Substitutions in a minibinder against a Pirellulaceae DUF695 protein

The target is a DUF695 domain-containing protein from Pirellulaceae.

Target sequence: MIESRRGDAPVDFDRGVGLKSPLPPEIASDQLDNLDSLKGKWTLRKVPLKRGTLLVSINEAAVPYVGNPKLGIKLGFAIPYNLPPDAGAPDPEENDDVSKLEDAICEIVAAQTTGIHVLTLTAPDAKELVFYVTEGVDVAQLHELARAKTDNYDVQCMAQRDPQWLSFQEFLPAS

Starting binder sequence: SPGDVIEQSELSEGQRERVEDIVRDRLEEAYDNASEEDRAEVEALREAFEEAVENGDDIIQFLFNVQFFLLRQ

Here is the predicted structure of the unmutated complex.
């Protein structure tokens, strides 16, 4: 059984005493425990641009988690390429180097957070990685760990509240 | 429009200029690809971005926000 039924756990928050947490911890916790066994299901979409092509790698395995109340933090990394695009795509050798850095960043995020890698965007000018993670993300720590994996790239990191997963929903079919 | 930014990495002056250049290029692409109906939204995003630049505010989110807008087209 991947998802557990709610047992005896008393997680009701009393509305009359100023309890502030909106989280339904046991349901969200059970759903988050399943993330360790979650295999990615990556599909690729090519989006033509005036100045080249945007490659969008989408993790379809993330779809059941859209809007999960514990995964309301969008965590993004951006890696600007140093070389100009070649025929509207990143330089192939540089893209290989940046892809190795992407792998290292994914390992950092998996070690430091609870969440899902939902998108990788390869634009002519930069590679971007998007995750949805739990509250309490430490952007400065993640940034420092990611910078330590490279001598050559200006890795940038940000976190943003997106409890409805609006950024990811741009890639889902209507209705 | 962008969600509530919690935190972003700090940018040196040169790193900030690189991000600005990328965002401006992406805004131009978004405008060129947008329908007439959507161009008002692109211009609103440009105005928010340029205000953030002028104020020295956080700008990294615009790398993502403009990119996601391109995908709606």
């Amino acid at each position: 059984m991947i998802e557990s039924r709610r047992g005896d756990a008393p997680v009701d928050f009393d509305r009359g005493v100023g309890l502030k947490s909106p989280l339904p911890p046991e349901i969200a916790s059970d759903q988050l425990d399943n993330l360790d066994s979650l295999k990615g299901k990556w599909t690729l979409r090519k989006v033509p641009l005036k100045r080249g092509t945007l490659l969008v790698s989408i993790n379809e395995a993330a779809v059941p988690y859209v809007g999960n109340p514990k995964l309301g933090i969008k965590l993004g990394f951006a890696i600007p390429y140093n070389l100009p695009p070649d025929a509207g795509a990143p330089d192939p050798e540089e893209n290989d180097d940046v892809s190795k850095l992407e792998d290292a960043i994914c390992e950092i995020v998996a070690a430091q957070t609870t969440g899902i890698h939902v998108l990788t965007l390869t634009a002519p000018d930069a590679k971007e990685l998007v995750f949805y993670v739990t509250e309490g993300v430490d952007v400065a720590q993640l940034h420092e760990l990611a910078r330590a994996k490279t001598d050559n790239y200006d890795v940038q990191c940000m976190a943003q509240r997106d409890p409805q997963w609006l950024s990811f929903q741009e890639f889902l079919p209507a209705s | 429009s962008p969600g509530d930014v919690i935190e972003q990495s700090e940018l040196s002056e040169g790193q900030r200029e690189r991000v600005e250049d990328i965002v401006r290029d992406r805004l131009e692409e978004a405008y060129d690809n947008a329908s007439e109906e959507d161009r008002a939204e692109v211009e609103a995003l440009r105005e928010a971005f340029e205000e953030a630049v002028e104020n020295g505010d956080d700008i990294i989110q615009f790398l993502f926000n403009v990119q996601f807008f391109l995908l709606r087209q």

All structures and changes in binding described here are computed from modelled interfaces, and none is measured.

The first mutant, p.Pro2Leu, replaces a binder loop residue that has no steady contact with the target. It shows reduced predicted binding. Leu2 makes no steady contact either, and the interface does not explain the loss. The starting sequence remains the working design, on which each mutant is built and against which it is judged.

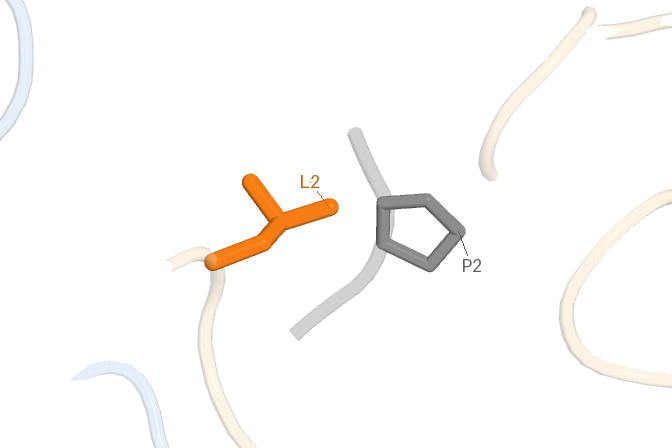
The p.Pro2Leu site, with the old binder laid onto the new pose, the old side chain gray and the new orange; no target residue (blue in close-ups) is near enough to draw. Only one of the repeated predictions is pictured each time, with dashes for its possible hydrogen bonds; a bond that most other predictions lack is treated as absent in the text.

In the binder's third helix, p.Ile60Leu changes a residue resting against target Gln156 and Met158. If adopted, it is predicted only to match the working design, so it is set aside. Leu60 keeps Gln156 but leaves Met158, which binder Val5 now reaches. An equally large hydrophobic side chain appears to serve as well.

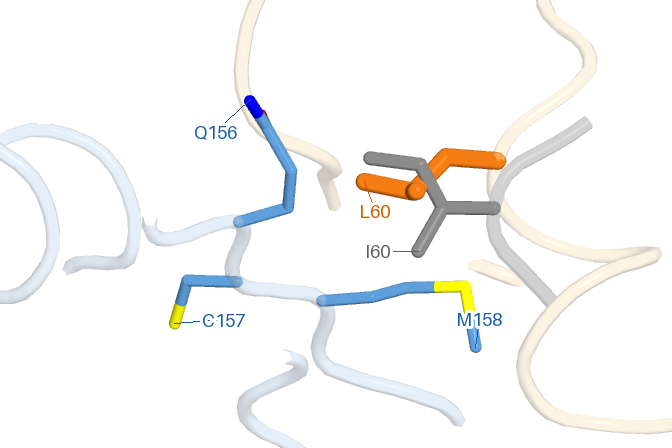
The p.Ile60Leu substitution beside target Gln156, Cys157 and Met158.

The next mutant combines p.Asp4Thr, p.Phe64Trp and p.Gln67Arg. Asp4 forms a backbone hydrogen bond with target Arg161, while in the third helix Phe64 nestles among target Gly76, Phe77, Ala78, Glu128, Val130 and Met158, and Gln67 touches target Leu54. The mutant is predicted to bind far worse and is dropped. No reliable placement on the target emerges. Tryptophan may overfill the space around Phe64, but the other substitutions could also be responsible.

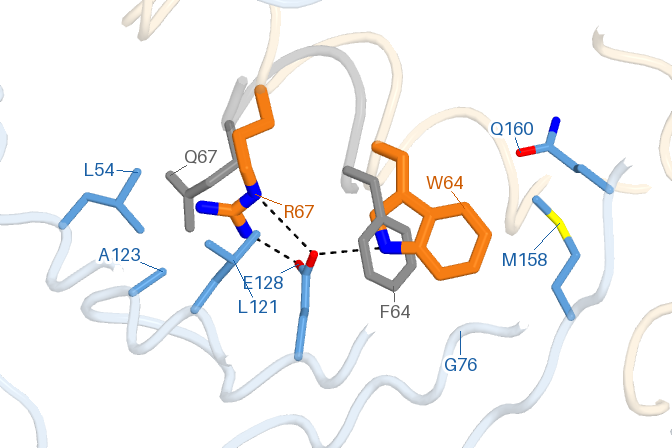
The p.Phe64Trp and p.Gln67Arg substitutions, with target residues including Leu54, Gly76, Glu128 and Met158.

Late in the third helix, p.Leu71Val shortens a side chain lying against target Val47, Leu54 and Phe171. The predicted effect is that binding gets neither stronger nor weaker, and the working design stands. Valine retains Phe171 and gains a backbone hydrogen bond to target Arg45, which may offset its shorter reach.

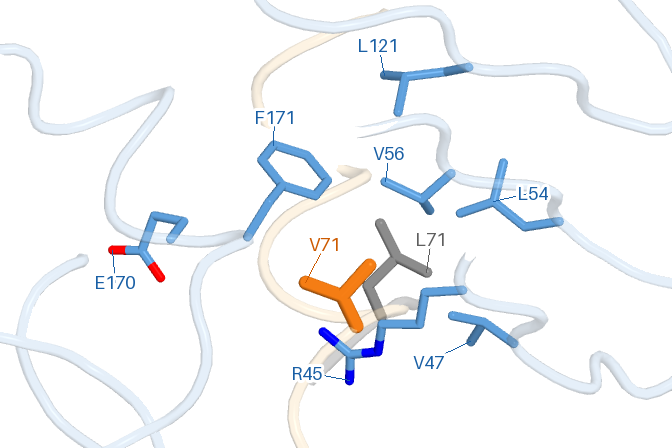
The p.Leu71Val substitution near target Arg45, Val47, Leu54 and Phe171.

The substitutions p.Pro2Ala, p.Glu7Tyr and p.Leu11Met come together. Pro2 has no steady partner, and loop residue Leu11 touches target Gln156. Glu7, on the binder's strand, pairs its backbone with target Ala159, touches Val139 and sits near the like-charged Asp138. This mutant shows improved predicted binding and becomes the working design. Tyr7 keeps the backbone pairing, spreads over target Val139, Ala140, His143 and Cys157, and hydrogen-bonds to His143. Ala2 reaches target Gln160, and Met11 still meets Gln156. Exchanging a repelled charge for a broad ring plausibly helps, although no substitution is isolated.

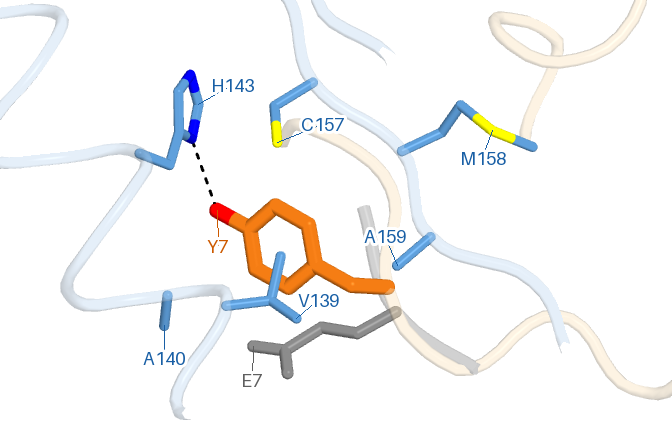
The p.Glu7Tyr substitution among target Val139, Ala140, His143 and Cys157.

Another mutant carries p.Glu10Arg, p.Arg26Lys and p.Ile60Ser. Loop residue Glu10 hydrogen-bonds through its backbone to target Arg147, Arg26 in the first helix forms salt bridges with target Asp125 and Glu128, and Ile60 contacts target Met158. The working design is predicted to remain by far the better binder. Arg10 keeps the backbone bond, but Lys26 bridges only to Glu128 and Ser60 merely grazes target Cys157. Lost charge pairing and lost hydrophobic bulk may both contribute.

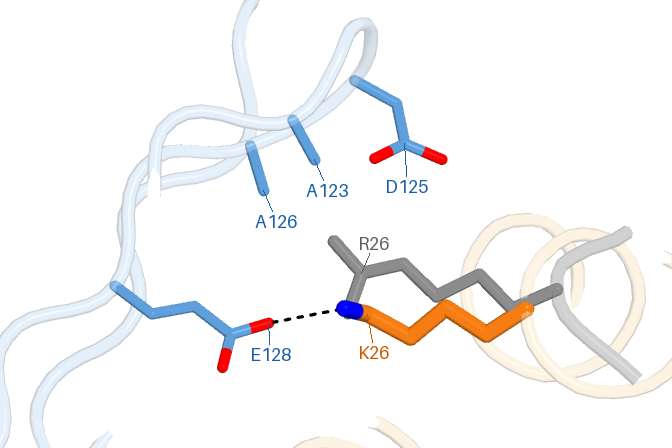
The p.Arg26Lys substitution beside target Asp125 and Glu128.

Next come p.Tyr7Phe, p.Gln15Gly and p.Arg18Tyr. Tyr7 covers the target patch around His143, while in the first helix Gln15 hydrogen-bonds to target Asp154 and Arg18 to the backbone of target Tyr81. The mutant is predicted to bind about as well and is not retained. Phe7 covers the same patch without bonding to His143, suggesting that the ring matters more than the hydroxyl. Gly15 nearly loses Asp154, whereas Tyr18 preserves the Tyr81 bond and adds target Pro80.

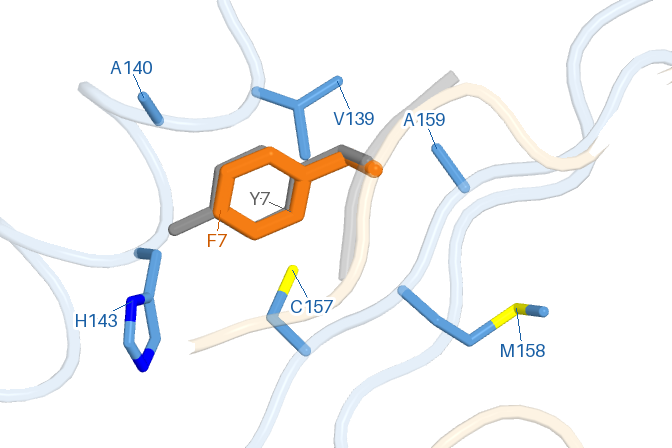
The p.Tyr7Phe substitution among target Val139, Ala140, His143 and Cys157.

The combination p.Tyr7Thr, p.Asp32Phe and p.Ile60Ser replaces the ring by target His143, a first-helix salt bridge to target Lys50, and the side chain on target Met158. The predicted effect is much weaker binding, and the mutant is discarded. Thr7 and Ser60 only brush the target, Phe32 leans on Lys50 without pairing its charge, and binder Ser9 loses its backbone pairing with target Cys157. Small polar residues probably leave these surfaces uncovered, though their separate effects are unknown.

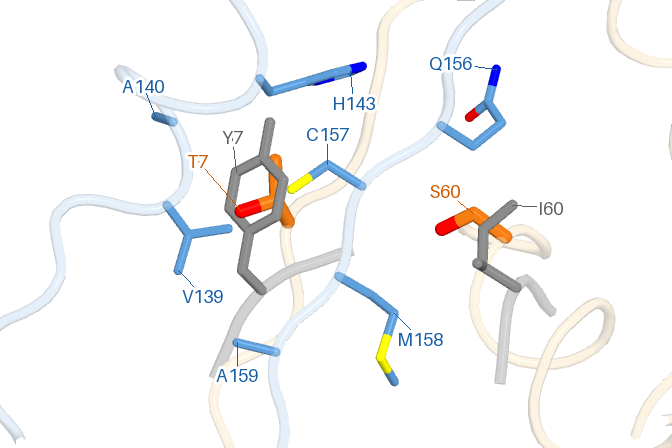
The p.Tyr7Thr and p.Ile60Ser substitutions, with target residues including Val139, His143, Gln156 and Met158.

Along the first helix, p.Gln15Arg, p.Arg26Leu and p.Glu29Arg are made together. Gln15 bonds to target Asp154, Arg26 bridges to target Asp125 and Glu128, and Glu29 lies against target Leu49 and Lys50. The mutant shows reduced predicted binding and is dropped. Arg15 and Arg29 gain salt bridges to Asp154 and Asp125, but approach the like charges of target Arg147 and Arg51, respectively. Leu26 only touches Asp125, and binder Asp32 loses its bridge to Lys50. The new charge pairs apparently fail to repay these costs.

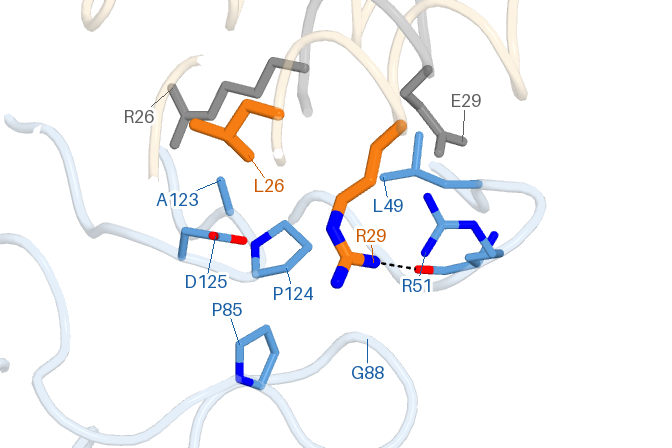
The p.Glu29Arg and p.Arg26Leu substitutions near target Leu49, Arg51, Pro124 and Asp125.

A further mutant joins p.Gln8Met, p.Ile60Leu and p.Leu71Ala. Strand residue Gln8 skims target Cys157 and Met158, Ile60 contacts Met158, and Leu71 meets target Arg45, Val47, Val56 and Phe171. If adopted, it is expected to match the working design, which therefore stays. Met8 and Leu60 both settle against Met158, while Ala71 keeps Arg45 and Phe171 but loses the valines. As with p.Leu71Val, a large side chain seems dispensable here, although gains elsewhere could mask a cost.

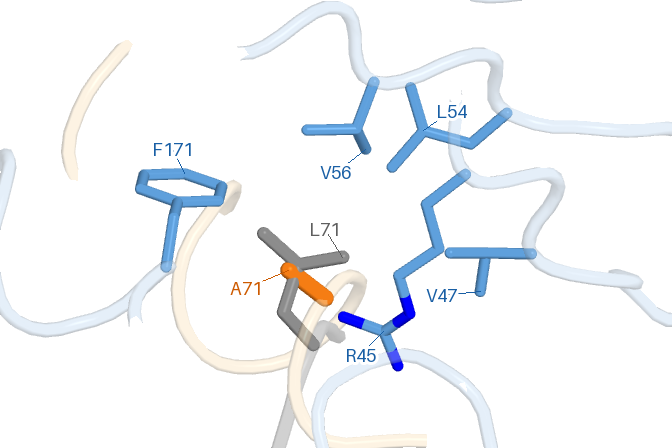
The p.Leu71Ala substitution near target Arg45, Val47, Val56 and Phe171.

With p.Tyr7His, p.Gln15Met and p.Leu63Lys, the residues replaced are the ring against target His143, the partner of target Asp154, and a third-helix leucine just reaching target Ala78 and Glu128. This mutant is predicted to bind far worse and is discarded. The pose shifts. His7 still bonds to His143 but no longer lies against it, and Met15 moves to target Pro80. Lys63 bridges to target Asp125 and Glu128 while binder Arg26 loses Glu128, so the lysine may compete for an acidic patch that is already served.

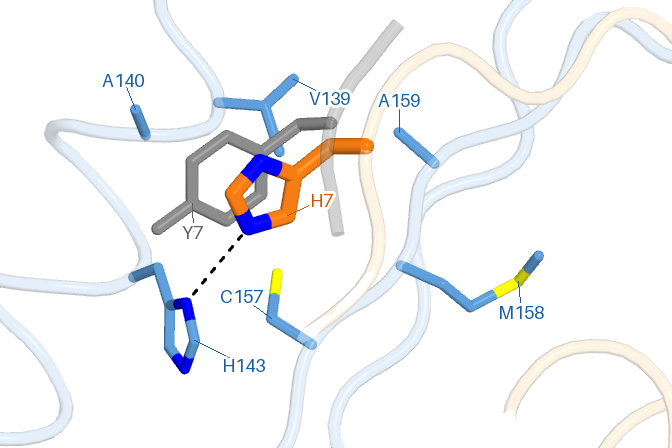
The p.Tyr7His substitution among target Val139, Ala140, His143 and Cys157.

In the third helix, p.Phe68Pro replaces a ring resting on target Ser167 and Phe171. The predicted effect is stronger binding, and this mutant becomes the working design. Pro68 touches target Glu170, binder Gln67 gains a hydrogen bond to target Glu128, and binder Phe64 regains target Ala78. Proline usually disturbs helices, and here it may let the helix end settle differently, though the contacts do not fully explain the gain.

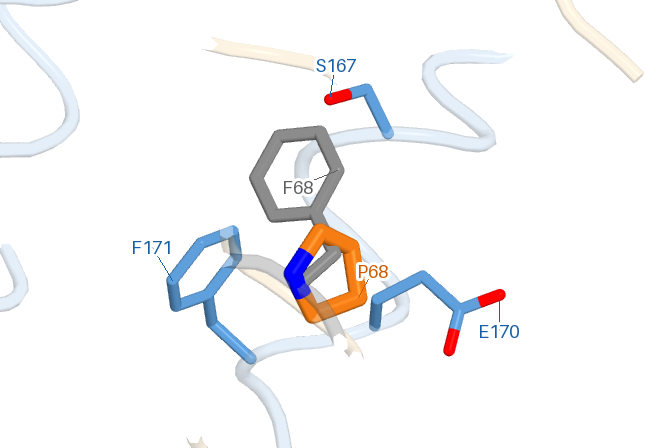
The p.Phe68Pro substitution beside target Ser167, Glu170 and Phe171.

On this background, p.Ile60Leu again replaces the side chain against target Gln156 and Met158. It shows unchanged predicted binding and is not kept. Leu60 holds both contacts and adds target Cys157, consistent with the two isomers being interchangeable here.

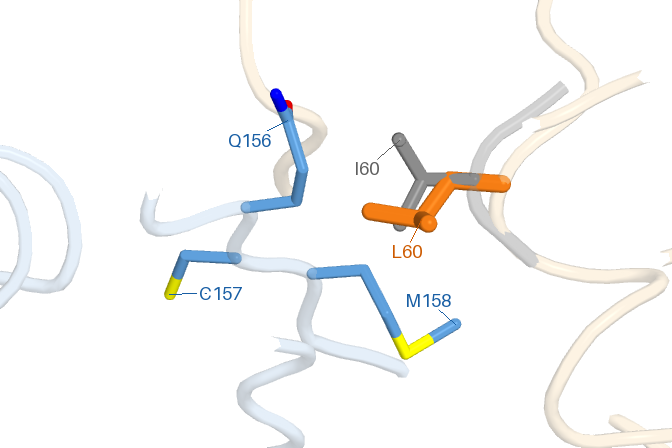
The p.Ile60Leu substitution beside target Gln156, Cys157 and Met158.

The next mutant comprises p.Val5Leu, p.Ala40Pro and p.Gln67Asn. Loop residue Val5 touches target Gln160, Ala40 in the second helix has no steady partner, and Gln67 contacts target Leu121 and Phe171 while bonding to Glu128. Adopting it is predicted to make little difference, so the working design stands. Leu5 and Asn67 reproduce the old contacts and Pro40 makes no steady ones, which probably explains the tie.

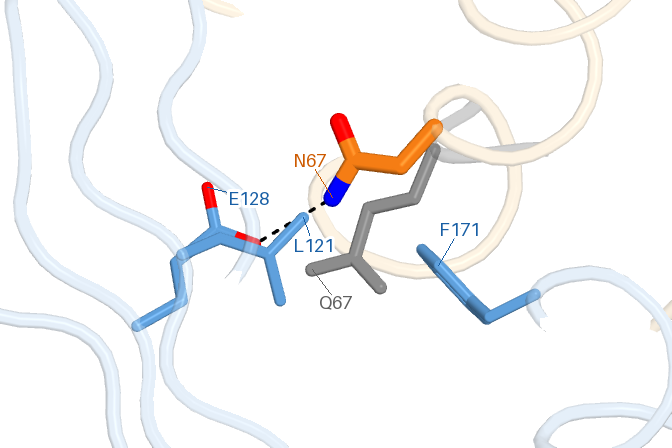
The p.Gln67Asn substitution near target Leu121, Glu128 and Phe171.

In the first helix, p.Ile22Met changes a residue lying against target Pro80 and Asp125. The mutant is predicted to bind about as well and is set aside. Met22 meets the same partners, so a flexible hydrophobic chain seems to do the job of the branched one.

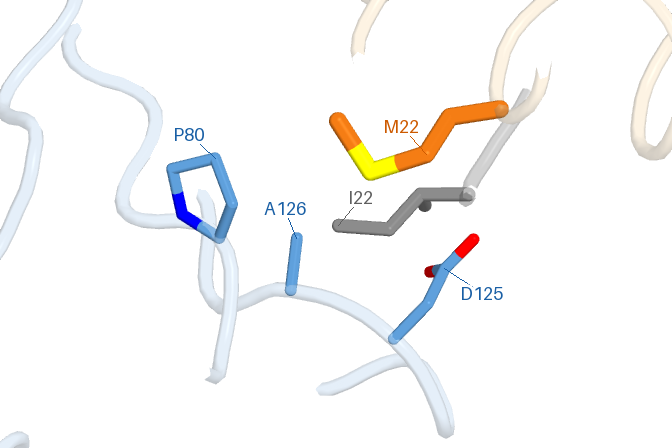
The p.Ile22Met substitution beside target Pro80, Asp125 and Ala126.

Made alone, p.Val5Leu enlarges the residue touching target Gln160. Binding is expected to be neither stronger nor weaker, and Val5 stays. Leu5 only grazes target Ala159 and Gln160, and binder Ala2 and Gly3 lose their hold on Gln160, suggesting that these terminal contacts contribute little.

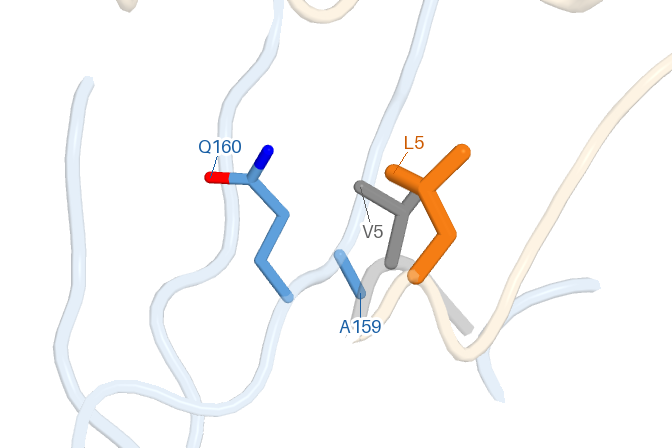
The p.Val5Leu substitution beside target Ala159 and Gln160.

The substitutions p.Ile22Ser, p.Leu63Tyr and p.Asn65Gln follow. Ile22 contacts target Pro80 and Asp125, while in the third helix Leu63 skims target Ala78 and Glu128, and Asn65 skims target Gln160. The mutant shows greatly reduced predicted binding and is dropped. Ser22 hydrogen-bonds to Asp125 but leaves Pro80, Tyr63 presses against Ala78, and Gln65 remains peripheral. Lost hydrophobic bulk at position 22 or crowding at 63 could be responsible.

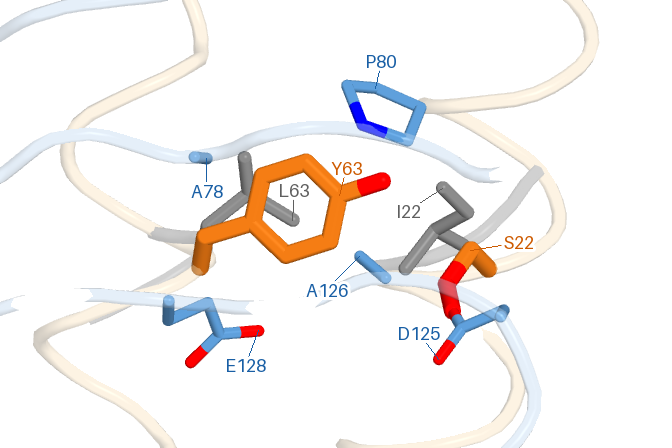
The p.Leu63Tyr and p.Ile22Ser substitutions near target Ala78, Pro80, Asp125 and Glu128.

Another mutant combines p.Tyr7Trp, p.Gln15Arg and p.Gln67Phe. Tyr7 covers the patch around target His143, Gln15 bonds to target Asp154, and Gln67 meets target Leu121, Glu128 and Phe171. If adopted, it is predicted to match the working design, so it is not kept. Trp7 covers the same patch without the His143 bond, Arg15 forms a salt bridge with Asp154, and Phe67 adds target Leu54 but cannot bond to Glu128. These gains and losses may cancel.

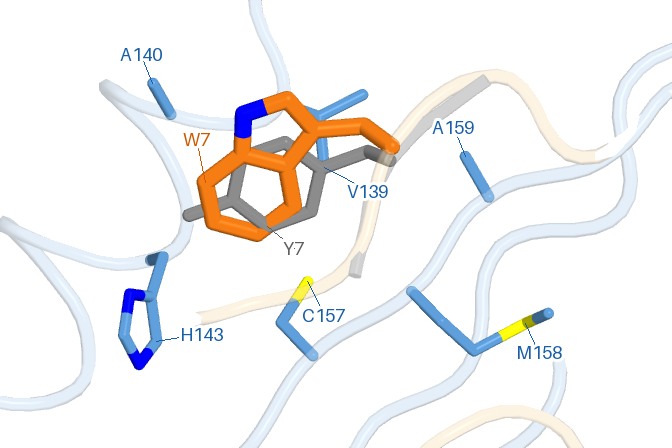
The p.Tyr7Trp substitution among target Val139, Ala140, His143 and Cys157.

The best design overall carries p.Pro2Ala, p.Glu7Tyr, p.Leu11Met and p.Phe68Pro. Its interface is modelled with confidence, and it is predicted to bind better than the start.

Final binder sequence: SAGDVIYQSEMSEGQRERVEDIVRDRLEEAYDNASEEDRAEVEALREAFEEAVENGDDIIQFLFNVQPFLLRQ

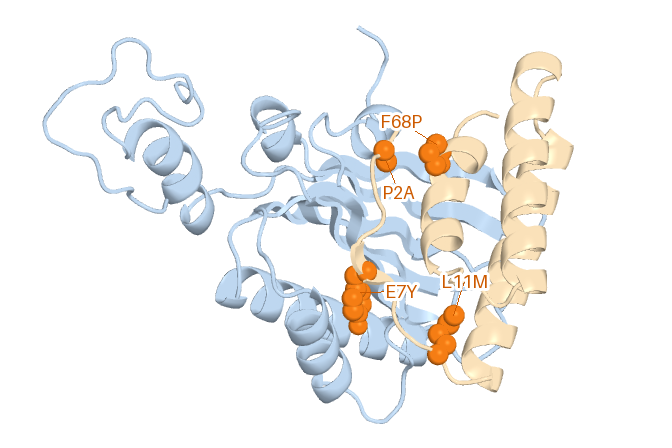
The final complex, with the target pale blue, the binder pale orange and side chains that differ from the start as orange spheres.

The predictions favor a binder that pairs its backbone, at positions 4, 6, 7 and 9, with the target strand from Cys157 to Arg161. Position 7 suits a large aromatic ring over target Val139, Ala140 and His143: tyrosine, phenylalanine and tryptophan all appear in mutants that fare well. Hydrophobic bulk is favored at binder position 22 (isoleucine or methionine, by target Pro80) and position 60 (isoleucine or leucine, by target Gln156 and Met158), with Phe64 retained against target Gly76, Ala78 and Val130. The favored charges are binder Arg26 facing target Asp125 and Glu128, and binder Glu29 and Asp32 near target Lys50. Proline is predicted to outperform phenylalanine at position 68, while positions 5, 15, 67 and 71 accept some variation.

The predictions disfavor leucine at binder position 2. They also argue against threonine or histidine at 7, serine at 22 or 60, replacing Arg26, reversing the charge at 29, lysine or tyrosine at 63, and tryptophan at 64, although each of these is seen only alongside other substitutions.